A nanobody against an Smr domain protein

The target was an Smr domain-containing protein from the Terrabacteria group: MHNLNLMGSNHLPSIDLHGMDRDTARILSKEFLEDQYSLGKRAVVIIHGKGKRVLKQEIHEMLKREKIVQDFFIDFFNDGATIVELIEKTKN

The starting binder was a nanobody (VHH): QVQLVESGGALVQPGGSLRLSCAASGFTLNTGALRWYRQAPGKEREWVAGMFVLFGSTSYEDSVKGRFTISRDDARNTVYLQMNSLKPEDTAVYYCNVDSRGDYWGQGTQVTVSS

Predicted complex (target, then binder):
Amino acid sequence: MHNLNLMGSNHLPSIDLHGMDRDTARILSKEFLEDQYSLGKRAVVIIHGKGKRVLKQEIHEMLKREKIVQDFFIDFFNDGATIVELIEKTKN
Amino acid sequence: QVQLVESGGALVQPGGSLRLSCAASGFTLNTGALRWYRQAPGKEREWVAGMFVLFGSTSYEDSVKGRFTISRDDARNTVYLQMNSLKPEDTAVYYCNVDSRGDYWGQGTQVTVSS
Repeated sequence: MHNLNLMGSNHLPSIDLHGMDRDTARILSKEFLEDQYSLGKRAVVIIHGKGKRVLKQEIHEMLKREKIVQDFFIDFFNDGATIVELIEKTKN
Repeated sequence: QVQLVESGGALVQPGGSLRLSCAASGFTLNTGALRWYRQAPGKEREWVAGMFVLFGSTSYEDSVKGRFTISRDDARNTVYLQMNSLKPEDTAVYYCNVDSRGDYWGQGTQVTVSS
């Protein structure tokens, strides 16, 4: 496996939300984003699944409100996953 | 308003080259995913090329690797598809797609590769 920052997102930090209810998924993914932002990560993957769109919709609504989120889009190779771009962490 | 407008489609002979352009207005092409799709008559739309803008990484459908190149120009707020060594199989309507907090599509531009 090559460490390429391609549309496949293989080497980005990820959280898997399969099987979670929407409130738990929202809380855990928000904590995950904050943790990765504090570590200086610029992008992460949220895996919400392909089936019913309940988790996808909940996560996308949360992402629209998060100040540390610069952008997000569906992974081309896995439409059950969203790639999230984080703002660059400010240096002192 | 977000708007994507493709241009550059033409009739070209096999072995020829074209550069497609996709001009964005209403937002900046500096984040998100940039993609090109195509749809031949009677076929489903298929992905051709993509770029994860943050890292500048690119990916291509197997049949176009080595022949097509996706790129962008920040100053012109435009994404490009350079198509070389064109084949009759490349005949299709080509669509620009941007996924940036939502999914946006252009109207398409016709590419025809024929003798």

The site centred on a target strand running from Gln70 to Ile74 and the following loop, which carries Asp75, Phe76 and Phe77. Ala43, Ile83, Glu85 and the target's N-terminal segment lay alongside. The nanobody met this surface with all three CDR loops and framework Trp47. Residues are numbered sequentially along each chain, without an antibody numbering scheme.

Every structure and outcome here came from computational prediction of the interface, and none was measured. Each round made one or two replacements in the reference, meaning the best design up to that point, and was compared with it.

1. T31A was predicted to bind more weakly than the starting design. In CDR1, Thr31 had packed against target Gln70 and Asp71 and hydrogen-bonded to Asp71. Alanine, which has no hydroxyl, only grazed Asp71, and binder Gly32 lost its hydrogen bond to target Glu85. New contacts from binder Ser59 and Arg101 apparently did not compensate.

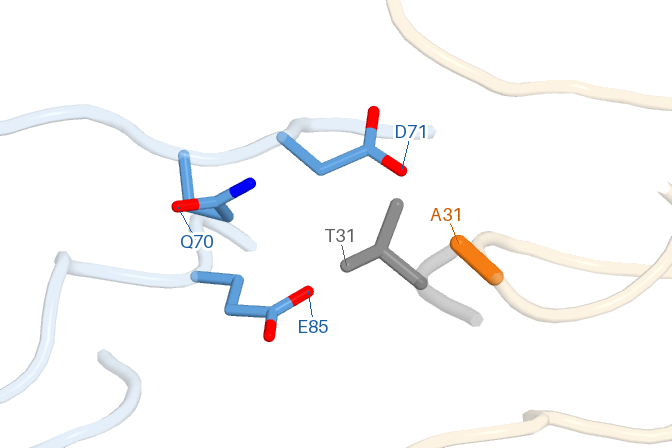
T31A beside target Gln70, Asp71 and Glu85, with the old side chain gray, the new one orange and target residues blue. Dashes in these pictures mark polar contacts in a single prediction; the description keeps to bonds found in a majority of the models.

2. R35Y+D99F was disfavored by the calculation. In CDR1, Tyr35 kept both of arginine's contacts, a hydrogen bond to the target's Ile74 backbone and packing on Phe76. In CDR3, Phe99 packed on target Phe73 and Ile74 but could not make aspartate's hydrogen bond to that same backbone. The missing bond was a plausible cause, though neither replacement was tried alone.

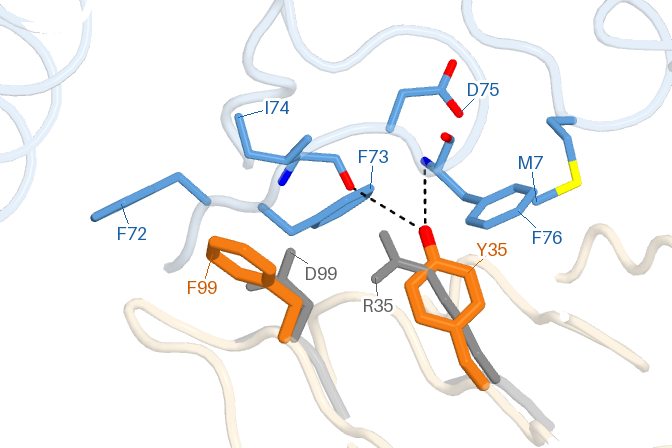
R35Y+D99F near target Phe73, Ile74 and Phe76.

3. R35Q+F55T was predicted to bind far more weakly. The shorter Gln35 still lay against target Phe76 but lost the hydrogen bond to the Ile74 backbone. In CDR2, Phe55 had rested on target Ala43, whereas threonine found no lasting contact. Either loss could have mattered.

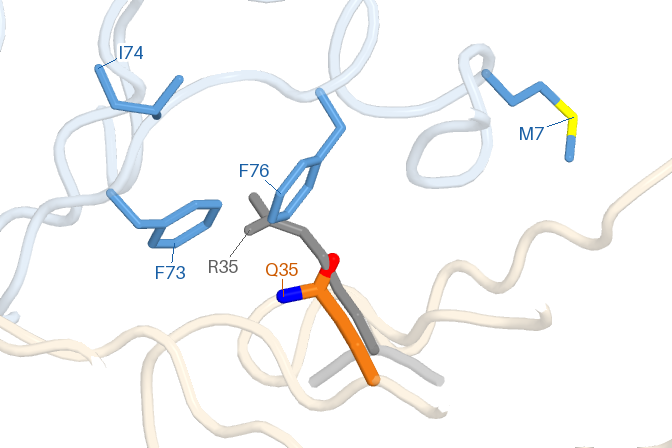
R35Q near target Ile74 and Phe76.

4. The calculation strongly disfavored A33Y+R101S, and gave no reliable bound arrangement. Ala33 of CDR1 had sat against target Phe73, where tyrosine may have been too bulky. Arg101 of CDR3 had hydrogen-bonded along the target backbone from Val69 to Phe72 and packed on Asp71 and Phe72, a reach that serine lacks.

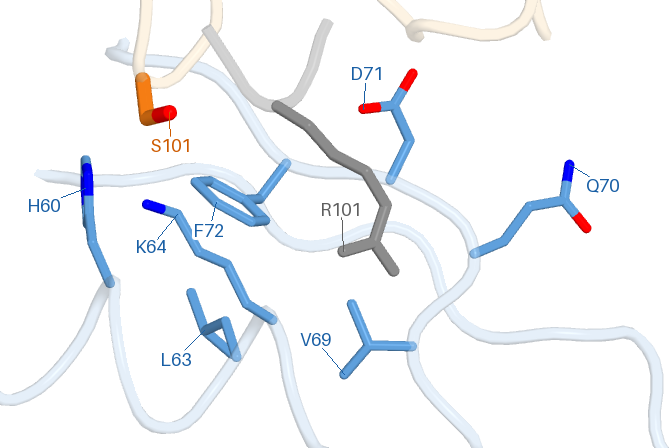
R101S, laid onto the earlier design's pose, near target Val69 to Phe72.

5. S100K weakened predicted binding. Ser100 in CDR3 had hydrogen-bonded to target Asp71, and lysine packed against it and formed a salt bridge instead. However, the backbones of binder Gly32 and Arg101 lost their bonds to Asp71, and Phe52 left target Ile83. The longer side chain seemed to gain a charge pair at the expense of the surrounding network.

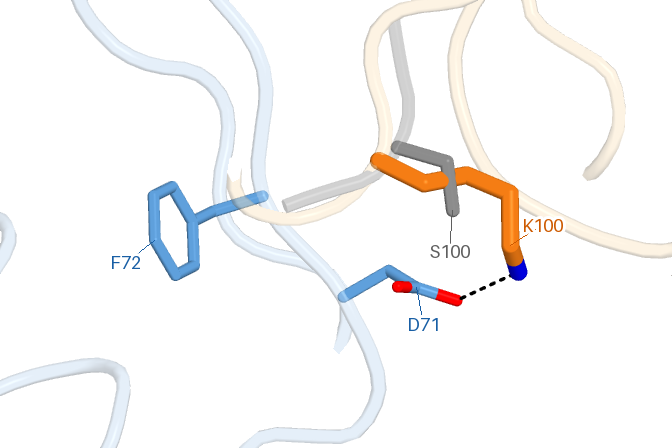
S100K beside target Asp71 and Phe72.

6. D99W+S100N was heavily disfavored, and the binder could not be placed with confidence. The original CDR3 pair had hydrogen-bonded to the target's Ile74 backbone and to Asp71. Larger side chains may not have fitted so close to the strand, but there were no dependable contacts to confirm that.

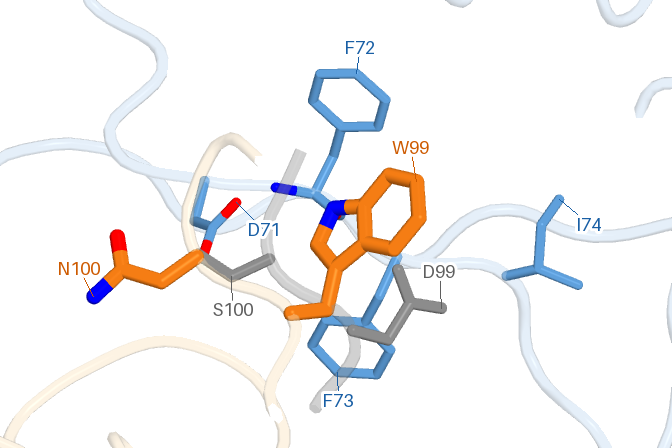
D99W+S100N along target Asp71 to Ile74.

7. For L54A+R101I, predicted binding was much weaker, and the pose was again uncertain. Leu54 in CDR2 had packed on target Arg42 and Glu85, and alanine offered less surface. Isoleucine could not supply Arg101's side-chain hydrogen bonds. The two effects could not be separated.

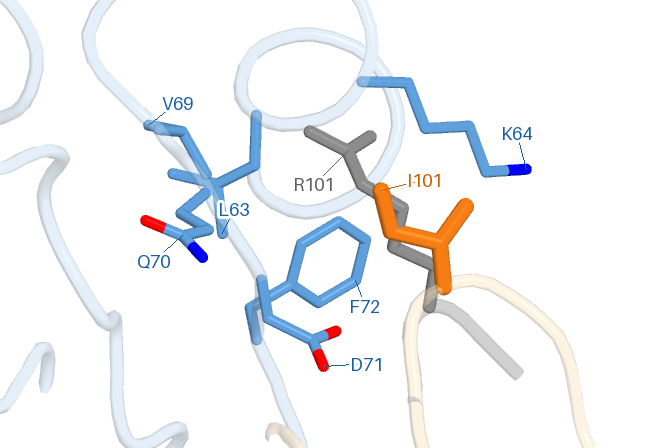
R101I near target Val69, Gln70, Asp71 and Phe72.

8. T58N was disfavored by the calculation. Thr58 in CDR2 had only brushed target Leu6, and asparagine made no persistent contact. Binder Gly32 lost its bond to target Glu85, but the local contacts did not explain the result.

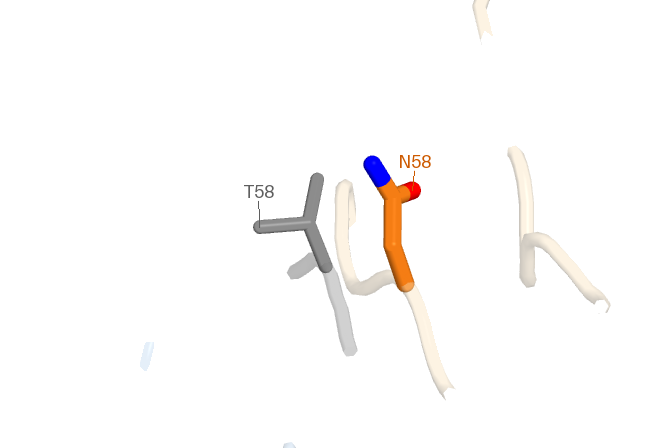
T58N, with no target residue close enough to be drawn.

9. A33P+R101Y was predicted to bind far more weakly, with no trustworthy model of the complex. Proline constrains the backbone and removes an amide hydrogen, which may have disturbed CDR1 where it met target Phe73. Tyrosine simultaneously put a rigid ring where flexible arginine had followed the target strand.

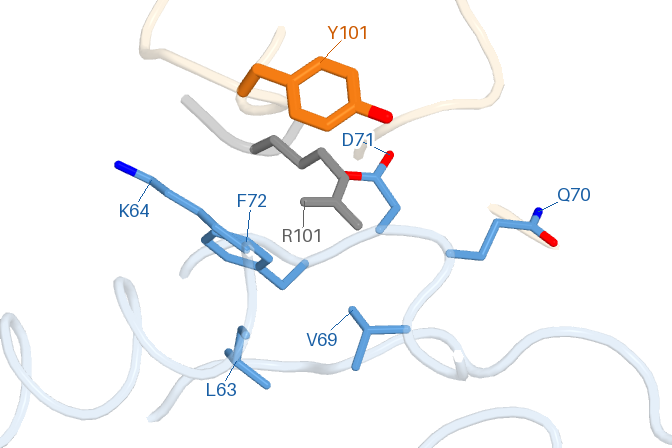
R101Y, laid onto the earlier design's pose, near target Val69 to Phe72.

10. R101Q left predicted binding about the same, so the starting design remained the reference. Glutamine lost arginine's hydrogen bonds to the target's Val69 and Gln70 backbones. It kept the packing on Asp71 and Phe72, and its own backbone still bonded to both. This suggested that those retained contacts mattered more than the positive charge.

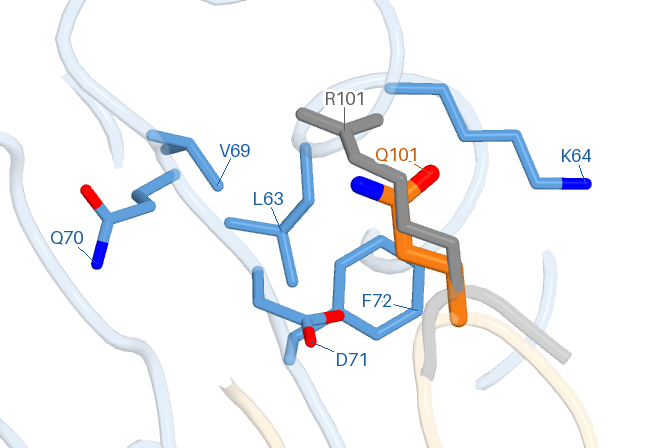
R101Q near target Val69, Gln70, Asp71 and Phe72.

11. G32T was strongly disfavored, and no convincing pose emerged. Gly32 in CDR1 had used its backbone to hydrogen-bond with target Asp71 and Glu85. Glycine needs little room and permits unusual backbone angles, so a branched side chain probably crowded the site or reshaped the loop.

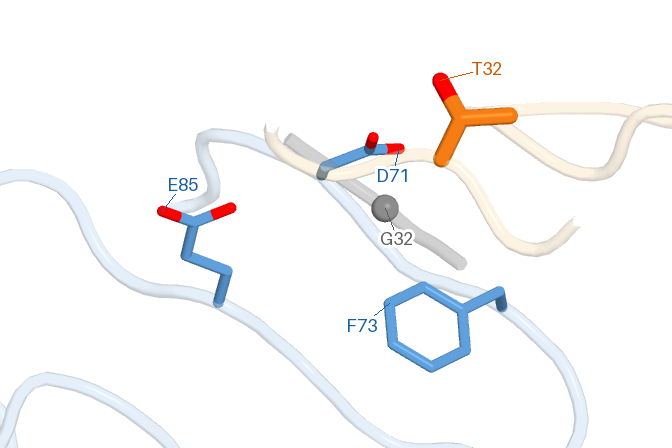
G32T near target Asp71, Phe73 and Glu85.

12. L54R+F55L was predicted to bind more tightly and became the reference. The binder shifted on the target. Arg54 packed on target Gln70 and Glu85 and formed a backbone-to-backbone hydrogen bond with Leu4, while Leu55 exchanged phenylalanine's contact with target Ala43 for Leu4 and Leu6. Binder Thr31 lost its packing on Gln70, and Gly32 its bond to Glu85. Engaging the target's N-terminal segment may have outweighed those losses, but the credit belonged to the pair.

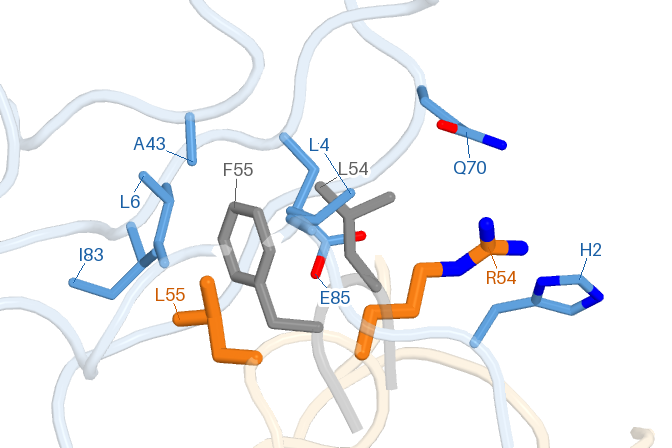
L54R+F55L near target Leu4, Leu6, Ala43, Gln70 and Glu85.

13. Against this new reference, T31V+R101H was predicted to bind much more weakly. Valine resembles threonine without the hydroxyl, and it lost the hydrogen bond to target Asp71. His101 bonded to Asp71 but gave up the bonds to the target backbone at Lys64, Val69, Gln70 and Phe72. The pose moved, and CDR2 lost its contacts with target Leu4 and Leu6.

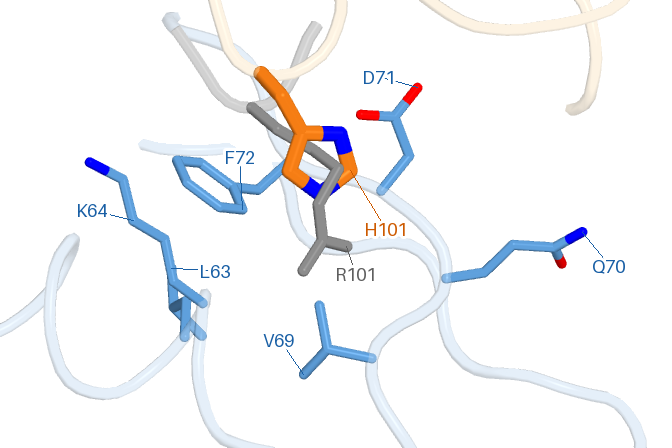
R101H near target Lys64 and Val69 to Phe72.

14. F52K was favored by the calculation and was carried forward with Arg54 and Leu55. Phe52 in CDR2 had packed on target Phe73, Asp75, Phe76 and Ile83. Lysine kept the packing on both aromatic rings and formed a salt bridge with Asp75, while losing Ile83. A hydrocarbon stem with a charged tip apparently suited this mixed patch better than a nonpolar ring.

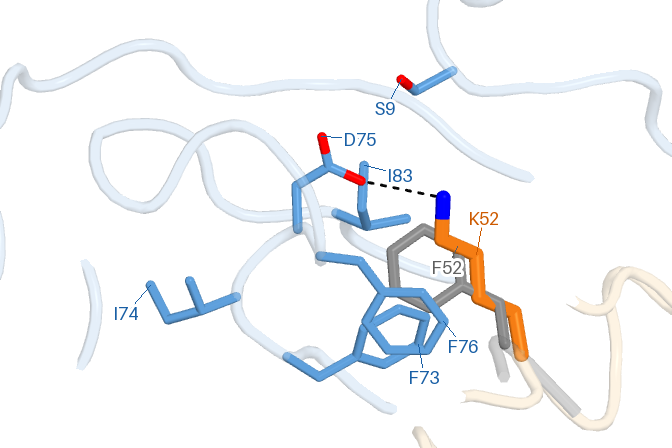
F52K among target Phe73, Asp75, Phe76 and Ile83.

15. G50S+D99E greatly weakened predicted binding. Gly50 in CDR2 had lightly touched target Phe76, and serine held no contact. Glu99 kept aspartate's contacts and added packing on target Ile74. Yet binder Ala33 and Arg35 came away from target Phe76, and Trp47 from Phe77, suggesting that one or both larger side chains had disrupted the fit around those rings.

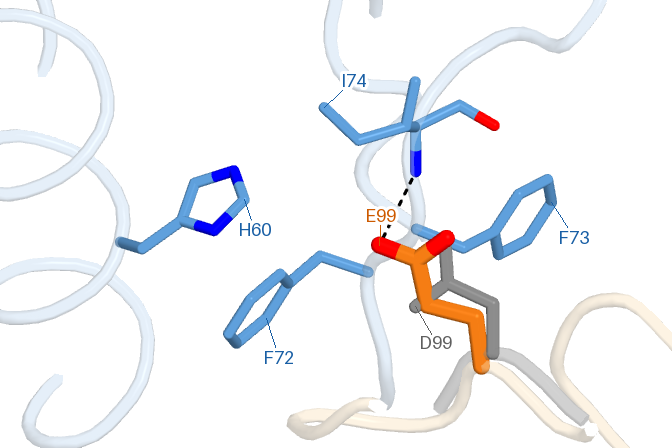
D99E beside target Phe72, Phe73 and Ile74.

16. The calculation strongly disfavored G50H. Histidine packed on target Phe76, and binder Thr31 regained Gln70. However, binder Ala33 and Lys52 both lost Phe76, and the salt bridge from Lys52 to target Asp75 broke. Glycine had probably been leaving room that its neighbours needed.

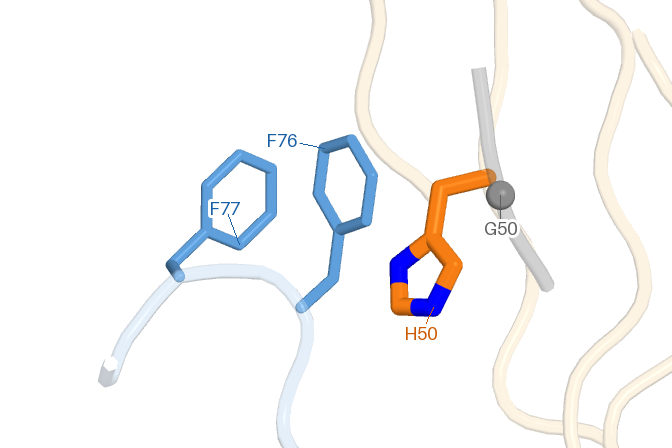
G50H beside target Phe76 and Phe77.

17. R54L+L55F, which restored the starting residues while keeping Lys52, made little difference to predicted binding, and the reference stayed. In that reference, Arg54 had a hydrogen bond to target Gln70 and a salt bridge with Glu85, while Leu55 made only glancing contacts. Leu54 gave up both interactions but paired with the target's Leu4 backbone, and Phe55 packed on target Leu4, Ser9, Leu12 and Ile83. With Lys52 present, the two arrangements seemed interchangeable.

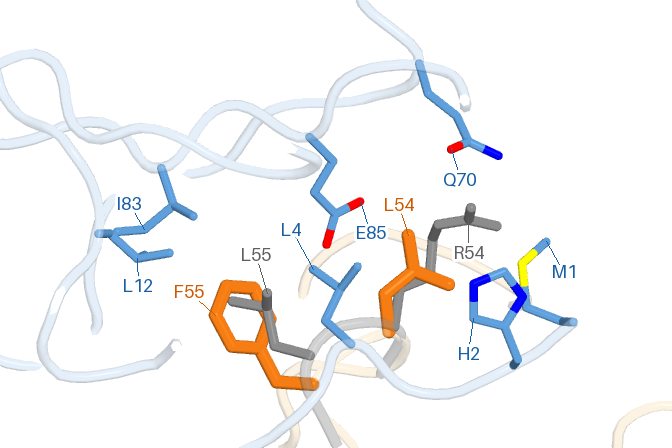
R54L+L55F near target Leu4, Leu12, Gln70, Ile83 and Glu85.

18. D99K+S100I was predicted to bind far more weakly and could not be reliably positioned. Lysine reversed the charge of the residue that had bonded to the target's Ile74 backbone, and isoleucine removed the hydroxyl that had met Asp71. Both plausibly undermined the hold of CDR3.

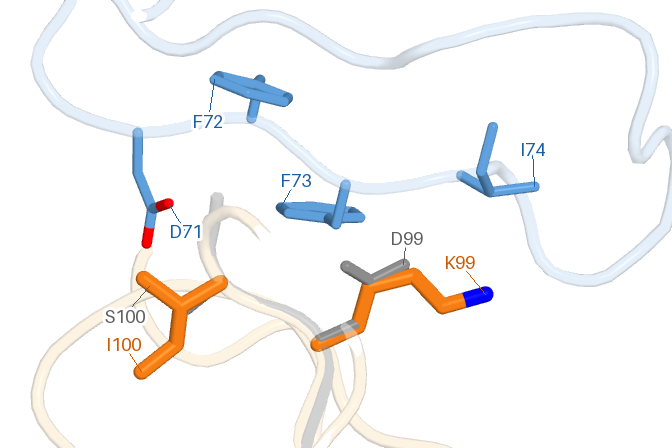
D99K+S100I, laid onto the earlier design's pose, along target Asp71 to Ile74.

19. R101Y, this time alone, was disfavored by the calculation. Tyrosine kept the hydrogen bonds to the target's Val69 and Phe72 backbones and packed more widely, on Lys64, Gln70, Asp71 and Phe72. But its own backbone no longer bonded to Asp71, and binder Thr31 stopped packing there. Extra surface apparently did not repay a looser hold on Asp71.

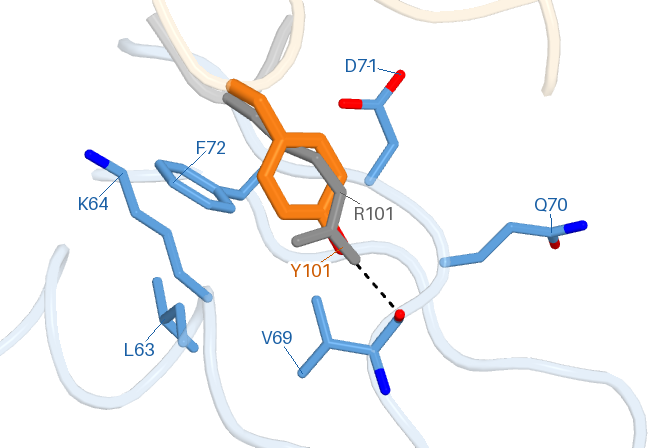
R101Y near target Lys64 and Val69 to Phe72.

The best design overall came from round 14 and carried F52K+L54R+F55L. It was predicted to bind more tightly than the start, with moderate confidence in the modelled interface.

Its sequence was: QVQLVESGGALVQPGGSLRLSCAASGFTLNTGALRWYRQAPGKEREWVAGMKVRLGSTSYEDSVKGRFTISRDDARNTVYLQMNSLKPEDTAVYYCNVDSRGDYWGQGTQVTVSS

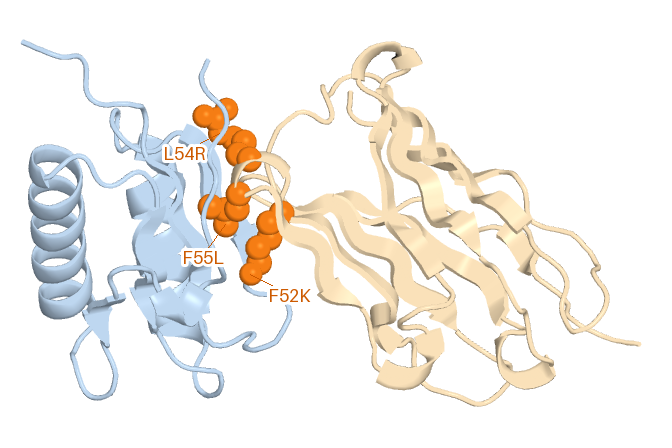
The whole final complex, with the target pale blue, the binder pale orange and the side chains that differ from the start as orange spheres.

Taken together, the predictions favored a close polar fit along the target strand. Target Asp71 was best served by the small hydroxyl-bearing Thr31 and Ser100 and by the backbones of binder Gly32 and residue 101. At 101, a long, flexible, polar side chain, arginine or glutamine, preserved both that bond and the backbone pairing with target Phe72. Binder Arg35 and Asp99 held the target's Ile74 backbone, although both were only ever replaced in combinations.

Around target Phe73, Phe76 and Phe77, the predictions favored small residues at binder positions 33 and 50, packing from Trp47, and a lysine at 52 that lay against the rings and reached Asp75. Binder positions 54 and 55 were more accommodating, accepting either Arg54 with Leu55 or Leu54 with Phe55 once Lys52 was in place. The changes to avoid were added bulk at binder Gly32 or Gly50, loss of the hydroxyl at 31, and any new contact, even a salt bridge, that cost the existing hydrogen bonds to target Asp71.